Side-chain changes in a nanobody designed against a bacterial cyclase

Target, a cyclase from the Terrabacteria group (possibly a single domain of it): MSYVVFRAKVADYDTWKQVFDEDATDRKSGGSEGGQLFRDASDPNLVFILFKWDLDKAREYGQSQHLQKKMQEAGVTEAPDIFFMEEVGQLSS

Starting nanobody, numbered sequentially along the chain: QVQLQESGGGLVQAGGSLRLSCAVSGILVSDYAMYWYRQAPGKQRELVAIILAGGKIVYADSAKGRFTISRDNTKNTVYLQMDNLKPEDTAVYYCNAFVNYEHYWGQGTQVTVSS

Predicted structure:
């Protein structure tokens, strides 16, 4: 199973979240199978997402002009961290 | 090739107004998030305002209600209208563009607010 971890600093969480939610249909069309959204416990403008996503499709989406435009609209203020991952195990504790 | 040049700074009395301009080349200001930052002597650079590519605007708390960011796409210029200026607004003001995950800076323009 493949996953993408996305970590970004944003100018304003509520503004970012609105644009992020507007992109949901395009992410799905680009191959995203959804995921979990997190905020740092201390910094409300630091977000993490664990996406389930085919890695070839995720790389294509990540390089798209569409995503670059959305990042500019959403107010991502630094280069995001993006990791393309394969699941290698599960932990009971 | 992204270049930003600020202008419009100067000396103004408390309660006064200034309009800063940022002339931009190498990109269209409509396509990228554009920022105003400021740095007072002995302090860290701080965000003042952002206009996002889609037109959404974010202000720092210190700027809300007094400052207005805008852009003119035909002149490829970003503005910061500063009203009801206070001595604590004294700083070098920087224009910034976030392009392909990098921040590009102008040289800054000095704003000095006298009491």
């Amino acid at each position: 199973m493949s996953y993408v971890v996305f970590r970004a600093k944003v100018a304003d969480y509520d503004t970012w979240k609105q644009v992020f939610d507007e992109d949901a249909t395009d992410r799905k069309s680009g191959g995203s199978e959804g995921g979990q959204l997190f905020r740092d416990a201390s910094d409300p403008n630091l977000v993490f997402i664990l996406f389930k996503w085919d890695l070839d499709k995720a790389r294509e989406y990540g390089q798209s002009q569409h995503l670059q435009k959305k990042m500019q609209e959403a107010g991502v203020t630094e280069a995001p961290d993006i990791f393309f991952m394969e699941e290698v195990g599960q932990l009971s504790s | 090739q992204v270049q930003l040049q600020e202008s419009g700074g100067g000396l103004v009395q408390a309660g006064g107004s200034l309009r800063l301009s940022c002339a931009v080349s190498g990109i269209l200001v409509s396509d990228y998030a554009m920022y105003w930052y400021r740095q007072a002597p002995g302090k860290q650079r701080e965000l003042v305002a952002i206009i996002l590519a889609g037109g959404k605007i974010v202000y720092a708390d210190s700027a809300k209600g007094r400052f207005t960011i805008s852009r003119d796409n035909t002149k490829n210029t970003v503005y910061l209208q500063m009203d009801n200026l206070k001595p604590e607004d004294t700083a070098v003001y920087y224009c910034n563009a976030f392009v392909n995950y990098e921040h590009y800076w102008g040289q800054g323009t000095q704003v000095t607010v006298s009491s």

All structures and binding effects described here were predicted by computation, and none was measured in a laboratory.

The first variant combined A53L and V58I in CDR2, a change predicted to help binding. Binder Ala53 had packed against target Gln72. The longer leucine also reached Lys69 and Glu73, and its backbone formed a hydrogen bond with that of Gln72. At position 58, isoleucine kept valine's contact with target Asp12 and added Thr15, while binder Lys56 traded packing on Thr15 for a hydrogen bond to Gln18. Both larger side chains probably covered more surface, although their contributions could not be separated. This variant became the reference, the best design so far, on which further mutations were made.

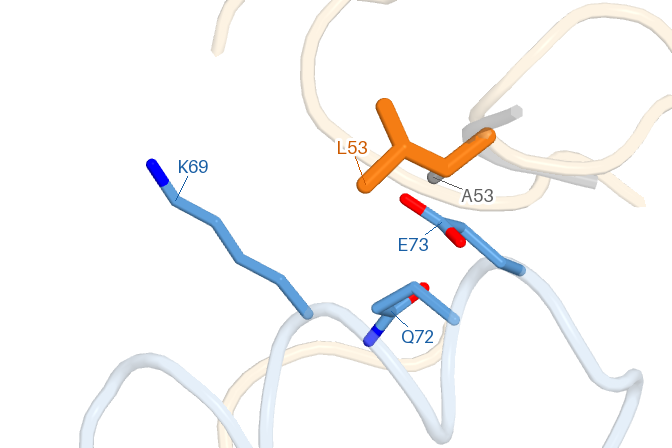
A53L beside target Lys69, Gln72 and Glu73, with the old side chain in gray, the new one in orange and target residues in blue. Only one of the repeated predictions is pictured each time, with dashes for its possible hydrogen bonds; a bond that most other predictions lack is treated as absent in the text.

Versus the reference, Y35F in CDR1 with Y101I in CDR3 was predicted to bind far worse. Binder Tyr35 had grazed target Val76 and Thr77, and Tyr101 had rested on Met71, Ala79 and Pro80. The variant lacked a hydroxyl at one site and a ring at the other, but it could not be placed confidently on the target, so neither loss could be singled out.

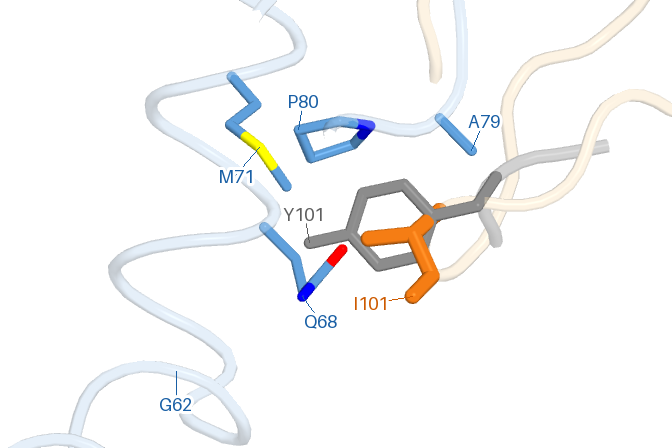
Y101I near target Met71, Ala79 and Pro80.

The computed outcome of Y32G in CDR1 and L52Q in CDR2 was a large loss of binding. Binder Tyr32 had lightly touched target Gln72, and Leu52 had packed on Gly75. No reliable complex emerged. Glycine may have loosened its loop, or glutamine may have been too polar to replace leucine.

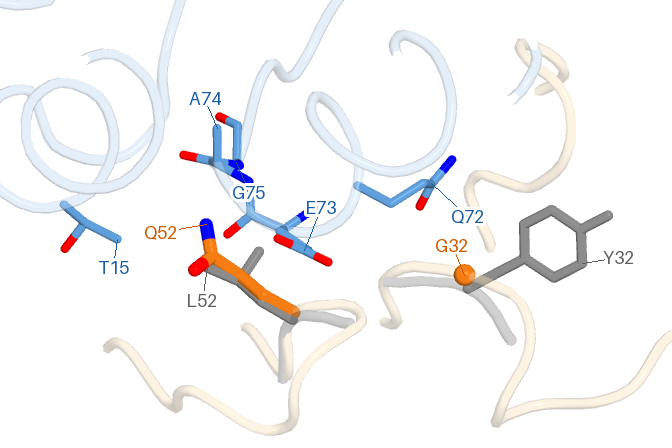
L52Q and Y32G, overlaid on the reference pose, near target Gln72 and Gly75.

For I58L with Y101K, the model indicated impaired binding. Binder Leu58 still met target Asp12 but no longer Thr15, and the bond from binder Lys56 to Gln18 disappeared. Lys101 retained only Ala79 from the tyrosine's contacts. A flexible, charged chain was presumably a poor substitute on nonpolar Met71 and Pro80, though the altered branching at 58 may also have mattered.

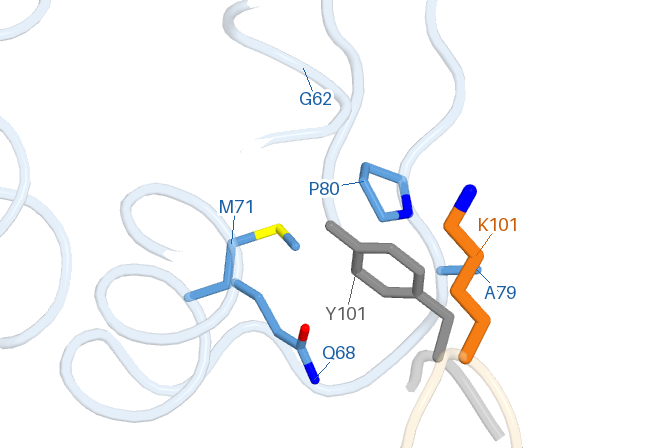
Y101K near target Met71, Ala79 and Pro80.

The L53F and I58F pair was predicted to hurt binding severely. Rigid rings replaced the binder side chains that had lain against target Lys69, Gln72 and Glu73 and against Asp12 and Thr15. The variant had no dependable pose, and excess bulk at either site was one possible cause.

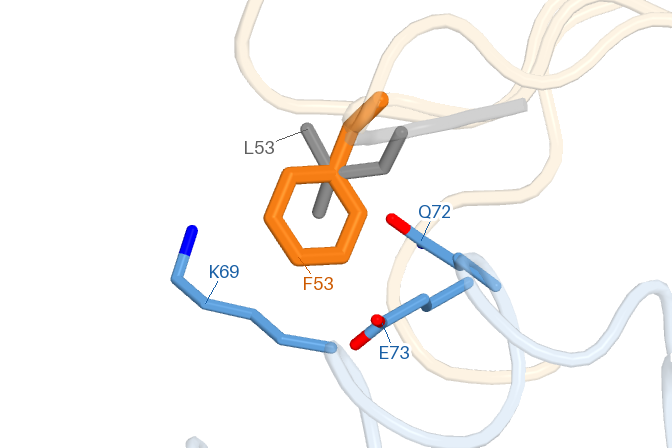
L53F beside target Lys69, Gln72 and Glu73.

Compared with the reference, L53Y with the CDR3 mutation F98Y was expected to bind much more weakly. Binder Phe98 had packed on target Thr77 and Glu78 and made a backbone hydrogen bond to Gln72. Its new hydroxyl may have lacked room or a partner, but position 53 again carried a ring, and the uncertain structure could not distinguish these explanations.

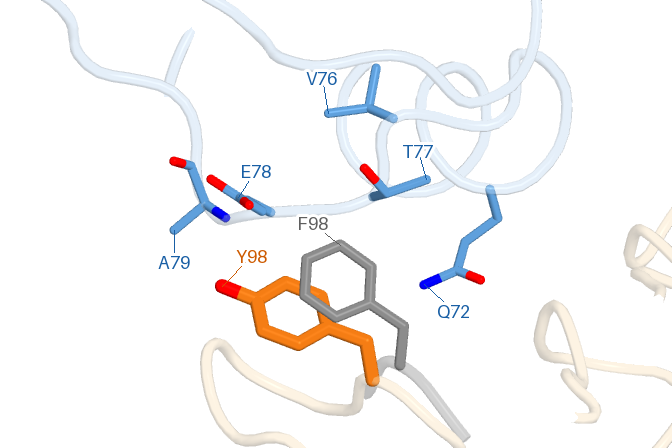
F98Y, overlaid on the reference pose, near target Gln72, Thr77 and Glu78.

The modelled result of Y32I and F98T was a steep decline in binding. Both mutations replaced binder aromatics near target Gln72 with smaller, beta-branched residues, and no convincing pose was found. Threonine probably could not cover Thr77 and Glu78 as Phe98 had.

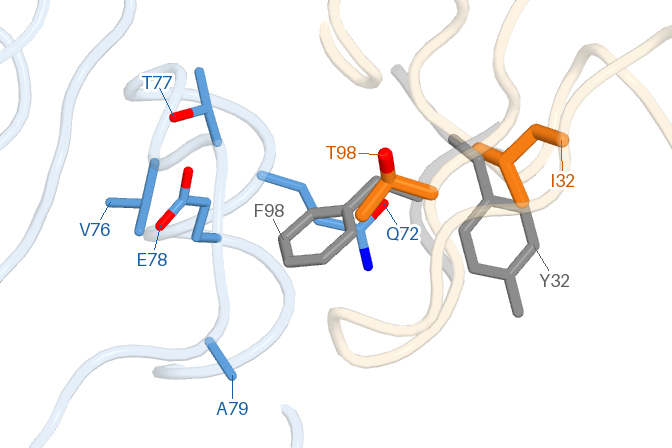
F98T and Y32I near target Gln72, Thr77 and Glu78.

The prediction for L53I with Y101S was greatly impaired binding. Isoleucine branches closer to the backbone than leucine, which might have disturbed the binder's backbone bond with target Gln72. Serine offered little to cover Met71 and Pro80. Without a trustworthy complex, both ideas remained conjecture.

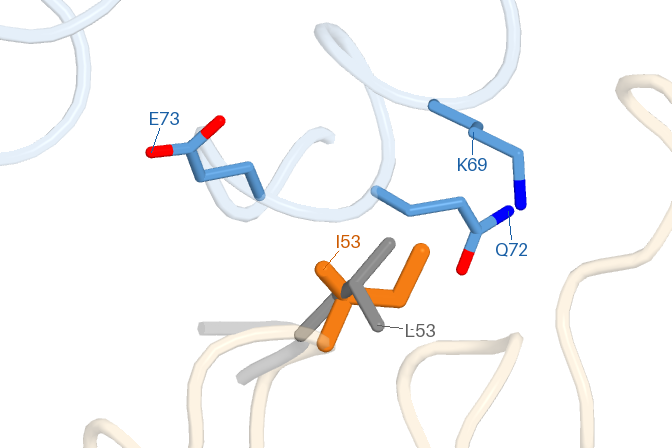
L53I beside target Lys69, Gln72 and Glu73.

Together, L53Q and Y101D were predicted to harm binding badly, and the nanobody's position was again unresolved. Both mutations put polar groups where binder side chains had supplied nonpolar packing. Aspartate may have been especially costly beside target Met71, Ala79 and Pro80, since burying a charge requires stripping away its water.

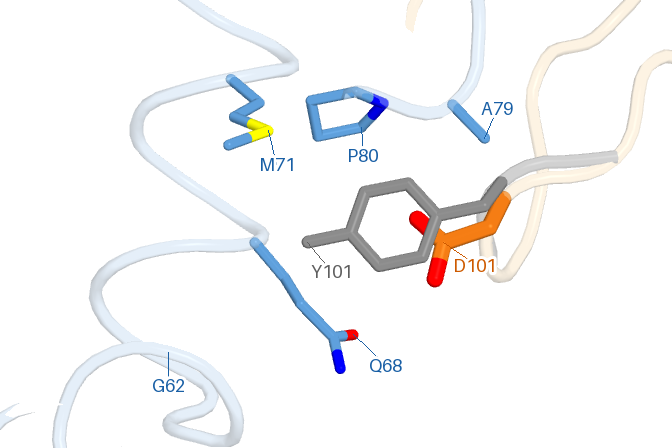
Y101D, overlaid on the reference pose, near target Met71, Ala79 and Pro80.

Against the reference, Y35K with F98H bound far worse in the model. The mutations brought a charge and a smaller, polar ring to binder positions facing the target's Val76 to Glu78 stretch. No credible pose resulted, and the acidic Glu78 nearby was evidently not enough to rescue the pair.

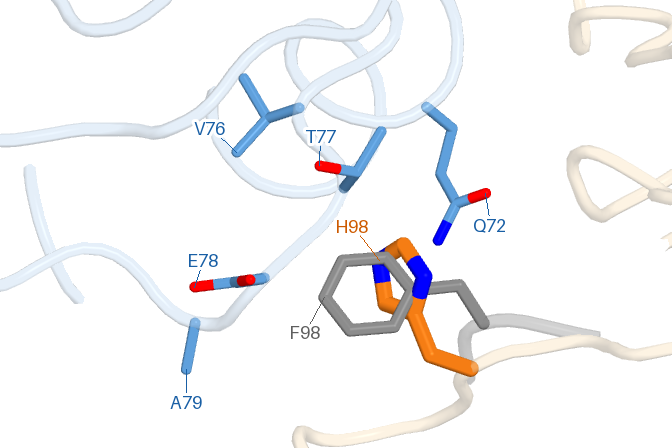
F98H, overlaid on the reference pose, near target Val76, Thr77 and Glu78.

The expected effect of Y35V and Y101V on engagement of the target was a major loss. Valine kept both binder positions hydrophobic but may have been too short to reach target Val76 from 35 or Met71 from 101. The complex was too uncertain to confirm this.

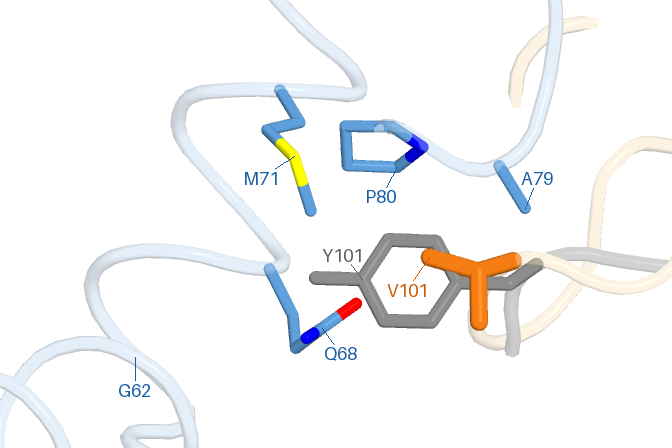
Y101V near target Met71, Ala79 and Pro80.

For A33K in CDR1 with Y101F, the model gave sharply reduced binding. Binder Ala33 had made a backbone hydrogen bond to target Gln72, an approach close enough that lysine may not have fitted. Phenylalanine preserved the ring at 101 and looked the milder change, but there was no reliable pose in which to check. The first variant remained the reference.

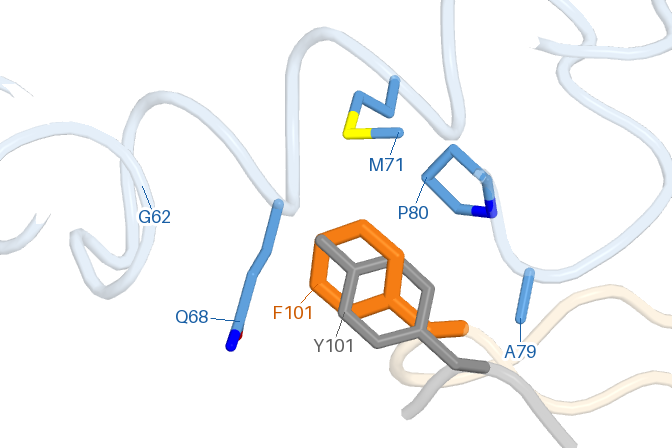
Y101F near target Met71, Ala79 and Pro80.

The CDR3 pair Y101I and H103F was predicted to help binding greatly. Binder His103 had hydrogen-bonded to the backbone of target Thr77, whereas Phe103 lay along Val76, Thr77, Glu78 and Ala79. Ile101 only brushed Gln68, Ala79 and Pro80. Elsewhere, binder Tyr35 gained a hydrogen bond to the Val76 backbone, and Tyr32 and Ala33 packed on Gln72. Binder Leu52, Lys56 and Phe98 lost their respective contacts with Gly75, Gln18 and Thr77.

Since Ile101 touched so little, the broad packing of Phe103 was the likelier source of the gain, although it was not tested alone. Y101I had also appeared in the second variant, with the opposite outcome, which shows why a pair's result cannot simply be assigned to each member. Both mutations entered the new reference.

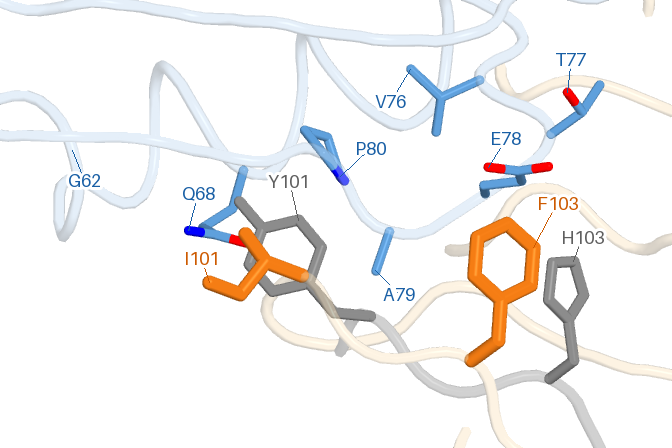
Y101I and H103F near target Gln68 and the stretch from Val76 to Pro80.

Versus this reference, I50V in CDR2 with F103V was predicted to bind far worse. Binder Val103 reached only target Glu78, and Val50 kept a faint contact with Ala11 while losing those with Gly75 and Thr77. The binder's framework Tyr37 lost a hydrogen bond to the Thr77 backbone, and Ala33 and Leu52 lost packing on Gln72 and Glu73. New packing by binder Tyr35 and Phe98 did not compensate, suggesting that the target loop needed more coverage than the valines supplied.

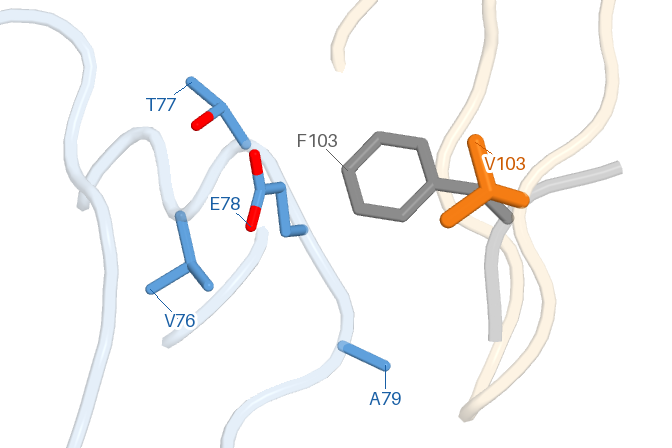
F103V beside target Val76, Thr77, Glu78 and Ala79.

The computed outcome of D31N in CDR1 with I101Y was an improvement in binding. Binder Asn31, like the aspartate, scarcely touched target Gln72. The restored Tyr101 made contacts that differed from its original ones, packing on Gly62, Met71 and Ile82 and hydrogen-bonding to the Gly62 backbone. A ring on nonpolar surface with a satisfied hydroxyl plausibly explained the gain. Both mutations were carried into the next reference.

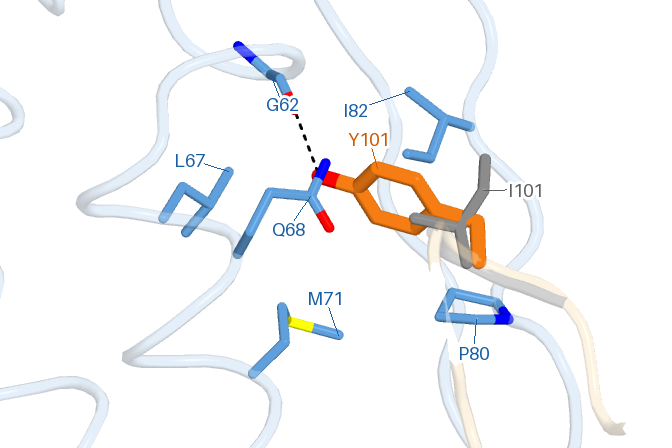
I101Y near target Gly62, Met71 and Ile82.

Model output for Y32S with I58S showed heavily impaired binding. Binder Ser32 barely reached target Gln72, on which the tyrosine had packed. Ile58 had by now settled against Ala11, but Ser58 held no steady contact. Binder Leu52 shifted from Glu73 to Gly75, and Tyr35 stopped packing on Val76. The serines were probably too small to maintain these parts of the interface.

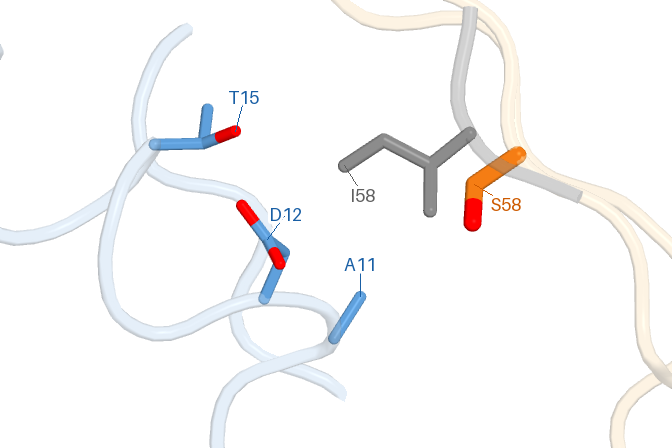
I58S near target Ala11, Asp12 and Thr15.

The N31D and I58H change was predicted to be roughly neutral for binding. Binder His58 packed on target Ala11 as isoleucine had, and Asp31 remained marginal at Gln72. Unless the two effects cancelled, position 58 tolerated a small polar ring and position 31 mattered little, which pointed to Tyr101 as the source of the preceding gain. The reference was retained.

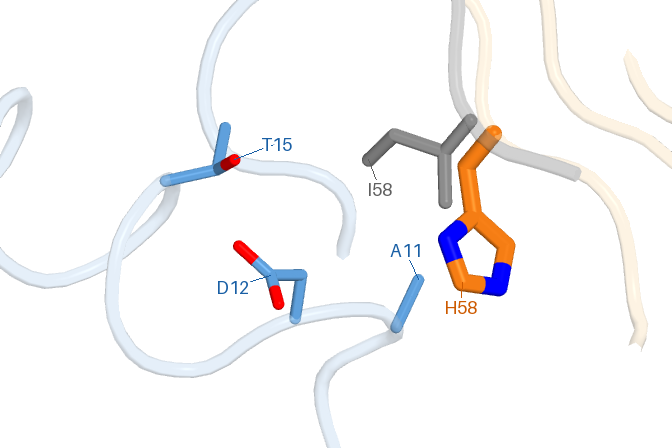
I58H near target Ala11, Asp12 and Thr15.

Relative to the reference, Y35V with F103Y was expected to bind much worse. Binder Val35 lost both the hydrogen bond and the packing with target Val76. Tyr103 formed hydrogen bonds to the backbone of Thr77, Glu78 and Ala79, but it too left Val76, as did binder Phe98. Binder Tyr101 lost Ile82, and Leu52 again moved from Glu73 to Gly75. The new bonds, with added packing from binder Ile58 and Phe98, apparently could not repay these losses, though neither mutation could be blamed alone.

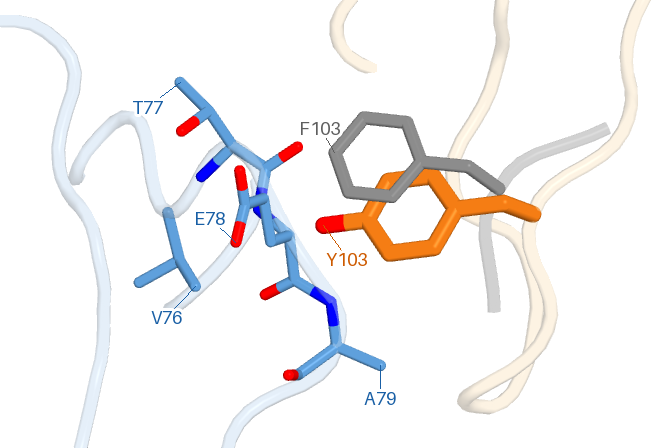
F103Y beside target Val76, Thr77, Glu78 and Ala79.

The best design overall was therefore the variant that restored Tyr101. It differed from the start by D31N, A53L, V58I and H103F, and was predicted to bind far better, with a confidently modelled interface.

Final sequence: QVQLQESGGGLVQAGGSLRLSCAVSGILVSNYAMYWYRQAPGKQRELVAIILLGGKIIYADSAKGRFTISRDNTKNTVYLQMDNLKPEDTAVYYCNAFVNYEFYWGQGTQVTVSS

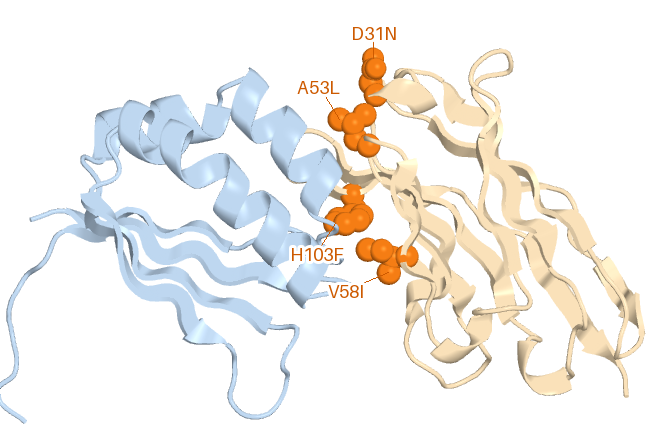
The final complex, with the target in pale blue, the binder in pale orange and side chains that differ from the start as orange spheres.

For this target, the predictions favored a binder that held both the helix around Gln72 and the loop from Val76 to Pro80. At the helix, this meant leucine at binder positions 52 and 53, tyrosine at 32 and a small residue at 33, with backbone hydrogen bonds to Gln72 from positions 33, 53 and 98. At the loop, it meant phenylalanine at 98 and 103, with Tyr35 and Tyr37 bonding to the target backbone. Tyrosine was preferred over isoleucine at 101, where it reached target Gly62, Met71 and Ile82. Near target Ala11, either isoleucine or histidine served at binder position 58, while Lys56 bonded to Thr15.

The predictions disfavored variants that shrank the aromatics at 32, 35, 98 or 103, placed charges at 33, 35 or 101, or replaced Leu53. Because mutations always came in pairs, these cautions were firmer for the combinations than for any single residue. Broad, close packing on the target loop appeared to count for more than extra hydrogen bonds gained at its expense.